# Fitting a nanobody to a phage head closure protein

The target is a phage head closure protein from *Epibacterium ulvae*, possibly a single domain of it, and the binder is a 114-residue nanobody. Every structure and binding outcome here is a computed prediction, with no assay behind it.

Target sequence: MHLIERVEFHSPLEERDRLGGRKPRWNSEFPTRAAFQYLRGGEKVLAGRIAGTQTLIATIRKSDLSDGVENSWMMLDRATGKEYAIRGIEPNRDKPRQYLDILCETVT

Starting nanobody: QVQLVESGGGLVQAEGSLRLSCLVSGDISDLYTLGWYRQAPGKQREFVARILDDGITHYADSVRGRFTISKDNSKKTLYLQMGSLQPEDTAVYYCRLAAEGDYWGQGTQVTVSS

Predicted structure:
Amino acid sequence: MHLIERVEFHSPLEERDRLGGRKPRWNSEFPTRAAFQYLRGGEKVLAGRIAGTQTLIATIRKSDLSDGVENSWMMLDRATGKEYAIRGIEPNRDKPRQYLDILCETVT
Amino acid sequence: QVQLVESGGGLVQAEGSLRLSCLVSGDISDLYTLGWYRQAPGKQREFVARILDDGITHYADSVRGRFTISKDNSKKTLYLQMGSLQPEDTAVYYCRLAAEGDYWGQGTQVTVSS
């Protein structure tokens, strides 16, 4: 497995503006390398994504930092600036003690 | 082999200042997070500050405005400038590197007397 992509994981921050309103912000927690697997649905999903949305699996190395990633977090692709919502986090099917698979979806 | 060595801890009076250093040795990835954590007796270890490889910093609310994290890439050294120290800042301070592994230093004691 070749982890060539550069990503950052951001945790959510809730901040208040000066009027007490909510202002969602991101806290940049750590960068890591990832391998992207762009999801084309199986034989039942041709190009089957909502316009402007891309789904992928990001495989990253397990660590104390990556084990703390949660579905409320965001993944940033450093090369493109694209932000991905995290839809699921599972141990890697083939090497579950070494890698995590993160189901990611772009936000339009 | 990555190693982290903290220094600069000690005894200081309230409102005083200290500068902690963490020397990073070994070959590390160009993608990393360096940070400071602290643990007071009887308490859980808590995040203090972190700096990423690209220079972005984050601080715990309890230290924001009083502490400054920085790094010197040429010296492979992480710093924590601690100002306006209070007795509640008393703890063992740990340096942490997250890169291709998760590495911790041995810790350095900071004691703030009233």

The starting design does not settle on the target in any convincing way, so we begin without an interface to read. Each round mutates the best design so far, which we call the parent. Residues are numbered sequentially along each chain, not by an antibody scheme.

## Round 1

Carrying Asp54→Ser and Ile56→Thr in CDR2, the nanobody is predicted to bind better than the starting design. The pair removes a negative charge and a hydrophobic side chain in favor of small hydroxyl-bearing ones. Neither new residue holds a steady contact with the target, so the contacts leave the gain unexplained, and we cannot divide the credit. This variant becomes the parent.

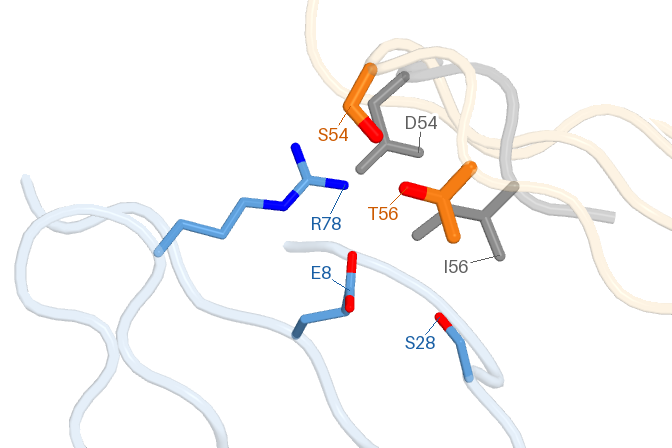
Asp54→Ser and Ile56→Thr with target Glu8, Ser28 and Arg78, showing old side chains in gray, new ones in orange and target residues in blue. In every panel, a dashed line is a polar contact in that particular model; a bond that most other predictions lack is treated as absent in the text.

## Round 2

If Ala98→Glu is made in CDR3, the nanobody is expected to bind better. Alanine only grazes the target's Leu65, a helix residue, whereas glutamate packs against it. The gain probably comes from reach, since glutamate's methylenes can lie against a leucine. Binder Thr33 also settles onto Leu65. Binder Asp102 loses an awkward proximity to target Asp64, though binder Asp53 acquires one with target Glu8. We keep Glu98.

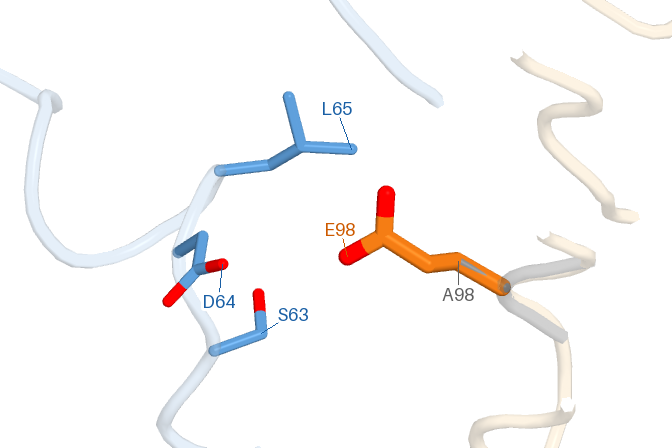
Ala98→Glu with target Ser63, Asp64 and Leu65, the old binder laid onto the new pose.

## Round 3

Should Arg50→Asp be made in CDR2, predicted recognition of the target deteriorates. The parent's long arginine packs on target Leu65. The short, oppositely charged aspartate instead forms a salt bridge with target Arg78, and the nanobody takes a different pose. A new ion pair is evidently no guarantee of a better fit overall. Arg50 stays.

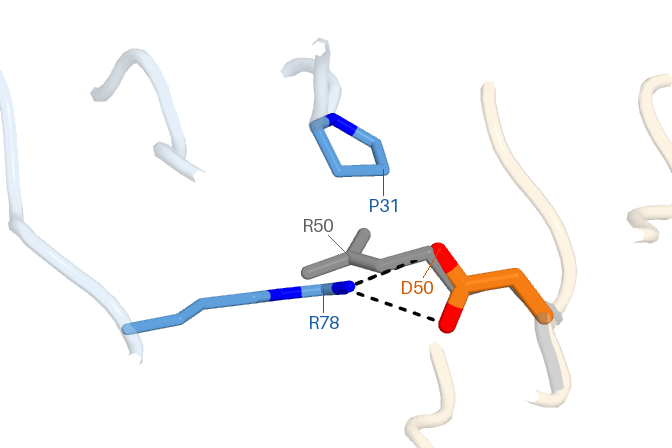
Arg50→Asp with target Pro31 and Arg78, the old binder laid onto the new pose.

## Round 4

Ser29→Asp in CDR1 and His58→Lys in CDR2 are evaluated together, and the prediction is strongly favorable. Serine hardly reaches the target's Arg33, while aspartate packs against it and forms a salt bridge. His58 packs on target Glu29 and hydrogen-bonds to the backbone of target Ser28, and lysine replaces this with a salt bridge to Glu29.

Each mutation thus sets an opposite charge against the same target strand, a plausible source of the gain, although this round cannot separate their shares. Around them, binder Arg50 picks up the Ser28 backbone, and both it and binder Thr33 ease off target Leu65. Binder Asp53 leaves target Glu8, while binder Asp102 is again close to target Asp64. Both mutations go forward.

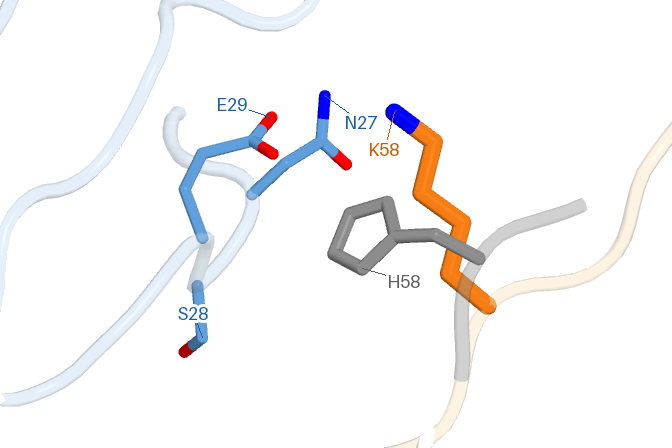
His58→Lys with target Asn27, Ser28 and Glu29.

## Round 5

Tyr32→Ser in CDR1 with Arg96→Ser in CDR3: likely a much poorer binder than the parent. Tyr32 only brushes target Pro31, but Arg96 makes a salt bridge with Asp64 in a target loop, and neither serine keeps a steady contact. The disturbance spreads to CDR2, where Arg50 lets go of target Ser28 and Glu29, and Leu52 of target Ser28. Either truncation could be responsible, and both are dropped.

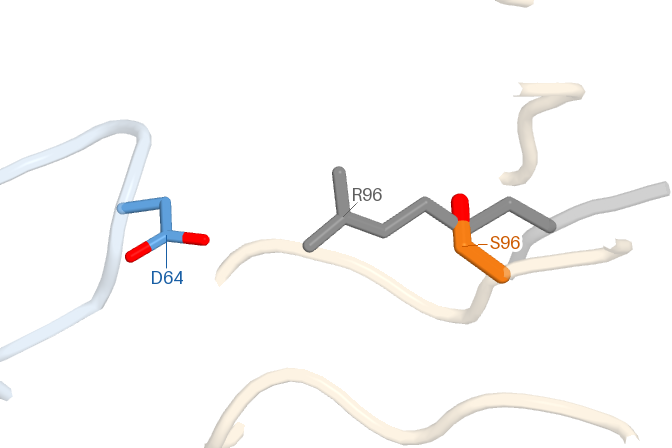
Arg96→Ser with target Asp64.

## Round 6

With Glu100→Thr in CDR3, the nanobody is predicted to bind much as the parent does. Glutamate packs on the target's Arg61, which the shorter, neutral threonine scarcely touches. Close packing there seems dispensable, at least with a small polar replacement. With nothing gained, Glu100 remains.

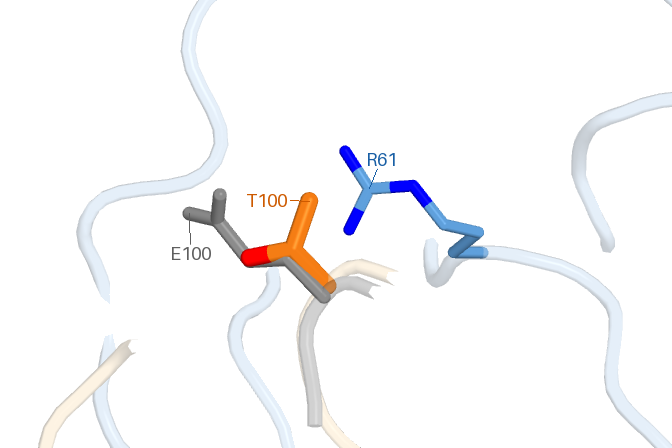
Glu100→Thr with target Arg61.

## Round 7

If Leu52→Trp is made in CDR2, binding is expected to be far worse. Leucine lies along the target strand from Ser28 to Pro31, and tryptophan covers the same stretch. However, binder Arg50 loses its hydrogen bond to the target's Ser28 backbone and its salt bridge with target Glu29. The bulky indole probably pushes its neighbor out of position, and a new salt bridge from binder Asp53 to target Arg6 does not make up for it. We keep leucine.

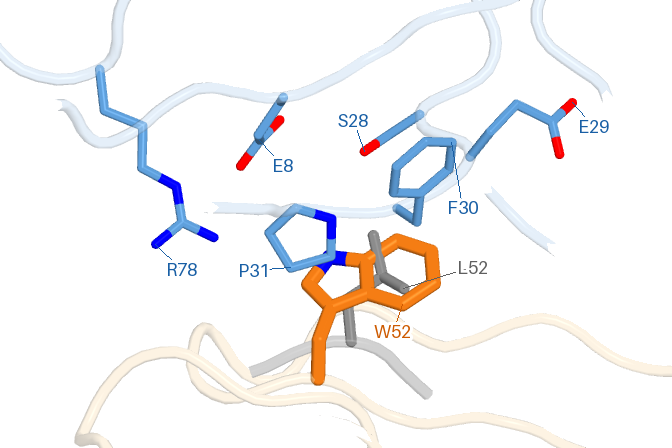
Leu52→Trp with target Glu8, Ser28 through Pro31, and Arg78.

## Round 8

Should Glu100→Leu be made, modelled recognition declines. Leucine gives up glutamate's packing on target Arg61 and only skims that residue and target Arg33, while binder Thr33 regains target Leu65. Threonine also loosened the Arg61 contact, at no apparent cost, so that loss is not a sufficient explanation. A purely hydrophobic side chain may simply sit badly beside arginines. The parent stands.

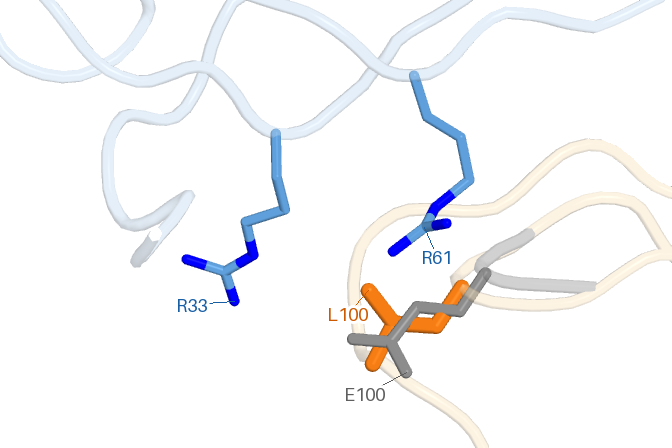
Glu100→Leu with target Arg33 and Arg61.

## Round 9

For Asp53→Ser in CDR2 together with Glu100→Asn, the computed verdict is strongly unfavorable. Asp53 has a salt bridge with the target's loop residue Arg78, whereas serine merely grazes target Pro31. Asn100 makes only slight contact with target Arg61. Since a small polar residue was tolerated at position 100, suspicion falls on the lost Arg78 bridge, but neither mutation is tested alone. Both are discarded.

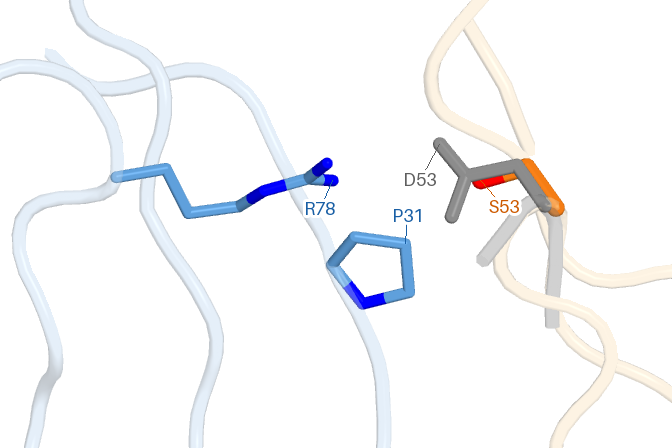
Asp53→Ser with target Pro31 and Arg78.

## Round 10

Asp29→Ile with Leu31→Ile in CDR1: likely a far weaker binder than the parent. The variant no longer finds a reliable pose, so there are no new contacts to read. In the parent, Asp29 pairs with target Arg33, and Leu31 nestles against target Arg6, Pro31, Thr32 and Arg33. Removing a charge looks more drastic than exchanging leucine for its isomer, though the pair cannot establish that. Neither is retained.

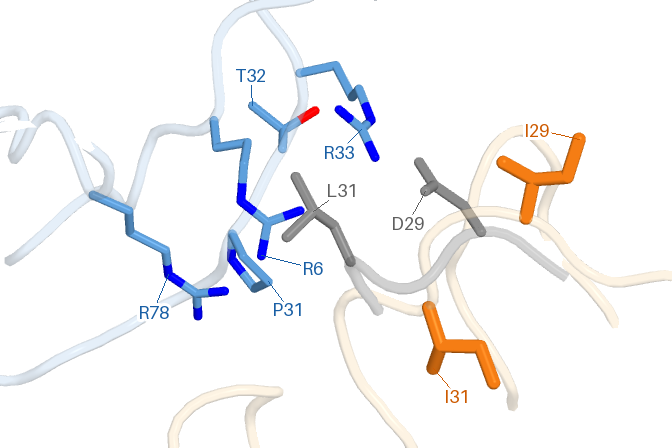
Leu31→Ile and Asp29→Ile with target Arg6, Pro31, Thr32, Arg33 and Arg78, the variant laid onto the earlier design's pose.

## Round 11

Bearing Thr33→Tyr in CDR1, the nanobody is predicted to bind far worse than the parent. Threonine lightly touches target Phe30, Pro31 and Leu65, and tyrosine packs properly on Phe30 and Leu65. CDR3 gains contacts too, with Arg96 on target Leu65 and Glu98 bridging to target Arg61. But binder Leu31 loses target Thr32, and binder Leu52 loses target Phe30 and Pro31. The ring appears too large, making its own contacts by prying the leucines off the strand. It is rejected.

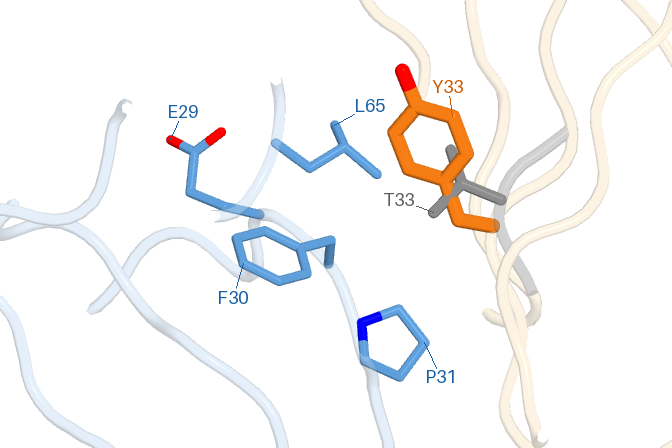
Thr33→Tyr with target Glu29, Phe30, Pro31 and Leu65.

## Round 12

If Glu98→Met is made, the nanobody should bind about equally well, by prediction. Methionine packs on target Leu65 just as glutamate does. This supports the idea that glutamate's advantage over alanine lies in its length, with little owed to its charge. The parent keeps Glu98.

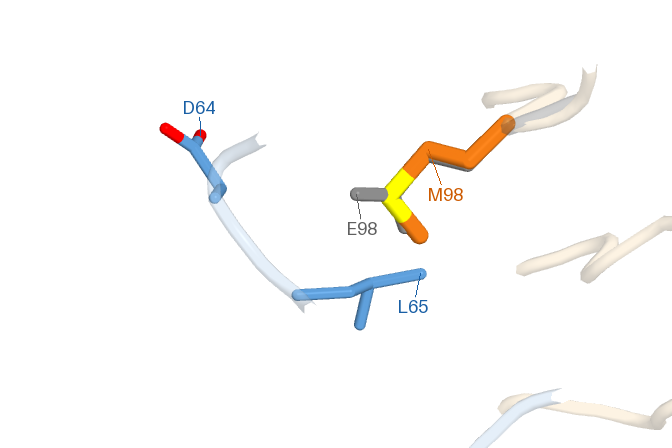
Glu98→Met with target Asp64 and Leu65.

## Round 13

Should Asp102→Trp be made in CDR3, recognition is expected to suffer. Asp102 sits near the target's Asp64, an apparent repulsion that tryptophan removes, but the ring finds no steady contact of its own. Binder Thr33 gains packing on target Leu65, and binder Glu98 a hydrogen bond to target Ser63. These contacts do not account for the decline, and Asp102 stays.

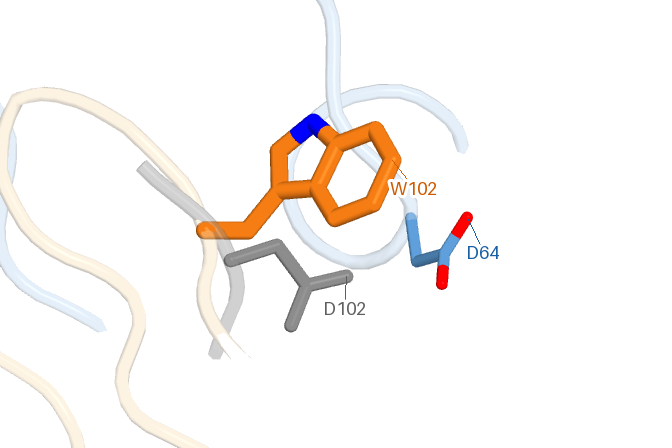
Asp102→Trp with target Asp64.

## Round 14

Asp29→Tyr is evaluated on its own, and the prediction is strongly unfavorable. Aspartate's packing and salt bridge with target Arg33 vanish, and tyrosine holds nothing in their place. Binder Asp30 also loses Arg33, while binder Leu31 slips from target Pro31 and Thr32 toward target Arg78. Together with the isoleucine variant, this suggests that a small acid at position 29 keeps CDR1 in register. Asp29 is retained.

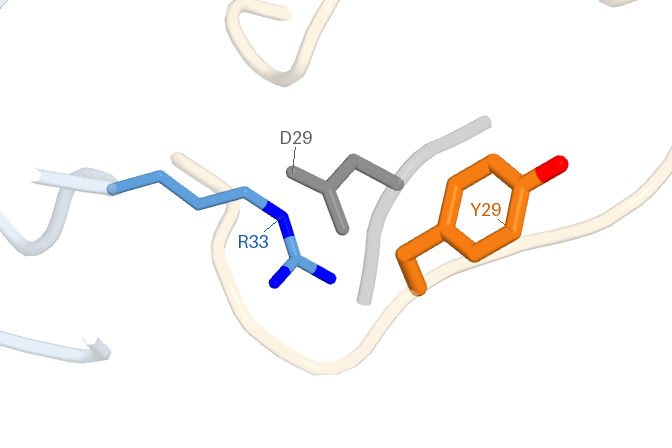
Asp29→Tyr with target Arg33.

## Round 15

Asp30→Tyr, next door in CDR1: likely a much poorer binder than the parent. Asp30 forms salt bridges with target Arg6 and Arg33, whereas tyrosine makes no lasting contact. Binder Arg50 also loses its hydrogen bond to the target's Ser28 backbone. This basic patch seems to call for a carboxylate, and an aromatic ring is no substitute. The parent is unchanged.

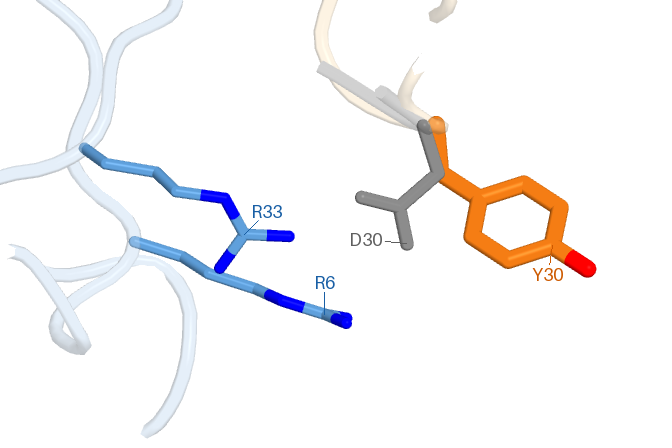
Asp30→Tyr with target Arg6 and Arg33.

## Round 16

Carrying Leu31→Ile and Arg96→Tyr, the nanobody is predicted to bind about as well as the parent. Isoleucine keeps leucine's packing on target Arg6, Pro31, Thr32 and Arg33, which points further toward Asp29→Ile as the trouble in round 10. Tyr96 trades the salt bridge with target Asp64 for packing on Asp64 and Leu65. Binder Thr33 and Arg50 also close onto target Leu65, and Arg50 releases the target's Ser28 backbone. Packing may be compensating for lost polar contacts, but neither mutation is adopted.

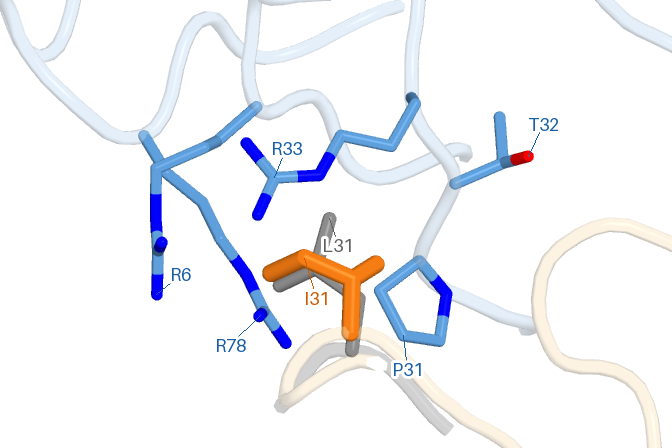
Leu31→Ile with target Arg6, Pro31, Thr32, Arg33 and Arg78.

## Round 17

If Arg50→Tyr is made, the nanobody is expected to bind far worse. Tyrosine reproduces much of what arginine does, hydrogen-bonding to the backbone of target Ser28 and Glu29 and packing on Glu29. What it cannot supply is the salt bridge to Glu29, which becomes a neutral hydrogen bond. Positive charge probably matters here, consistent with aspartate also faring worse in an earlier parent. We keep Arg50.

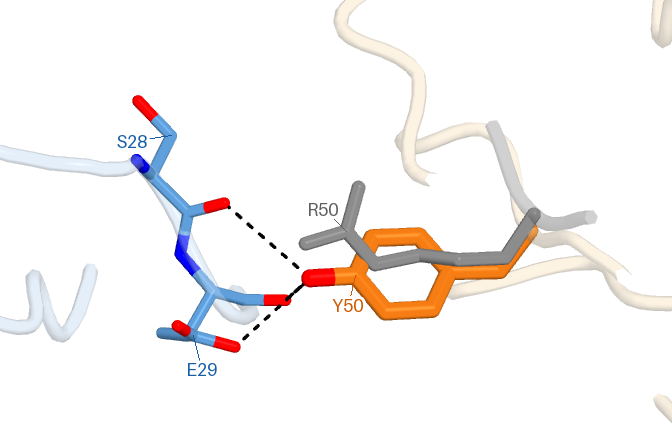
Arg50→Tyr with target Ser28 and Glu29.

## Round 18

Should Thr33→Val be made, predicted recognition improves. Valine has nearly threonine's shape, with a methyl in place of the hydroxyl, and it turns glancing contacts into real packing on target Phe30 and Leu65. Tyrosine reached those residues too, but displaced the binder's leucines. Valine apparently suits this hydrophobic spot without crowding it, and the variant becomes the parent.

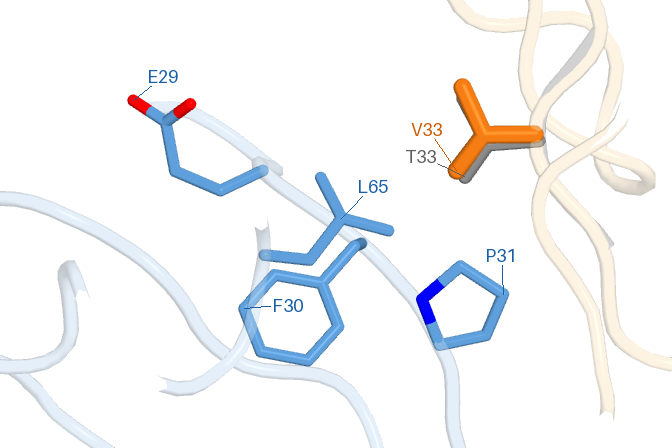
Thr33→Val with target Glu29, Phe30, Pro31 and Leu65.

## Round 19

For Glu98→Gln, the computed effect on binding is roughly neutral. Glutamine keeps the packing on target Leu65 and removes a negative charge near target Asp64, while binder Glu100 loses its packing on target Arg61. As with methionine, reach seems to count for more than charge. Glu98 stays.

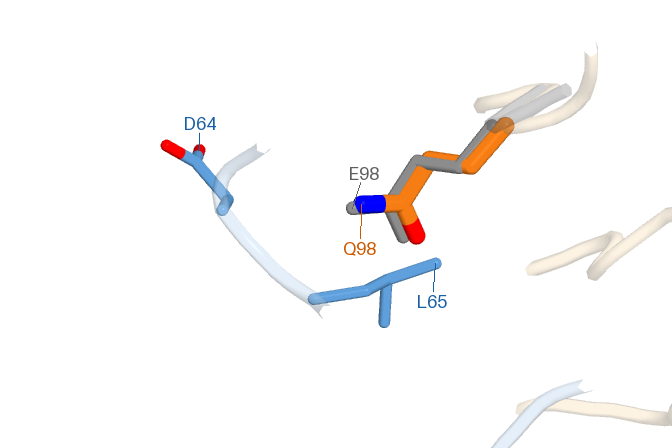
Glu98→Gln with target Asp64 and Leu65.

## The resulting design

The best design is the one from round 18: QVQLVESGGGLVQAEGSLRLSCLVSGDIDDLYVLGWYRQAPGKQREFVARILDSGTTKYADSVRGRFTISKDNSKKTLYLQMGSLQPEDTAVYYCRLEAEGDYWGQGTQVTVSS

It carries Ser29→Asp, Thr33→Val, Asp54→Ser, Ile56→Thr, His58→Lys and Ala98→Glu. It is predicted to bind far better than the start, with a confidently modelled interface.

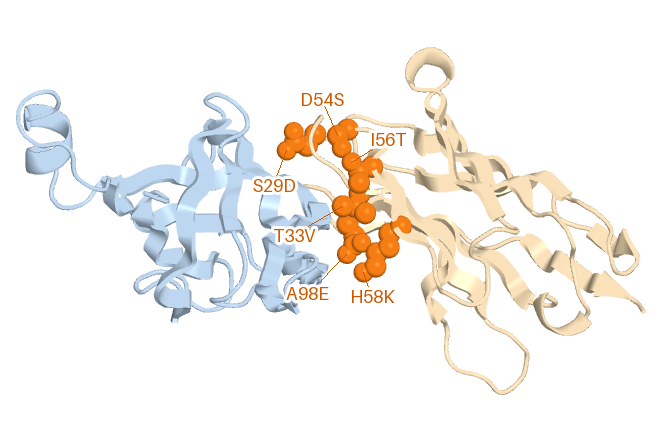
The whole final complex, with the target in pale blue, the binder in pale orange and the side chains that differ from the start as orange spheres.

## What this target wants

The predictions favor a binder that lies along the target strand from Ser28 to Arg33 and matches the charges around it. The clearest preferences are for aspartates at binder positions 29 and 30, facing the target's Arg33 and Arg6 patch, and for arginine at 50, facing target Glu29. Binder Asp53 against target Arg78 is probably worth keeping, though it was changed only as part of a pair. Lys58 also arrived in a pair, and its bridge to target Glu29 is not among the final contacts.

Between these charges, the models prefer modest aliphatic side chains: leucine or isoleucine at binder position 31, leucine at 52, and valine at 33 against target Phe30 and Leu65.

CDR3 looks more forgiving. Position 98 needs enough length to reach target Leu65, and glutamate, methionine and glutamine all serve. Glu100 bridges to target Arg61 in the final model, yet threonine is tolerated there where leucine is not. Arg96 pairs with target Asp64, and tyrosine may be able to stand in.

The predictions argue against stripping the paired charges from CDR1 and CDR2, and against large aromatics at binder positions 29, 30, 33, 50, 52 and 102. They show no benefit from the replacements that remove acids near target Asp64. Above all, they favor side chains that fit without unseating their neighbors from the target strand.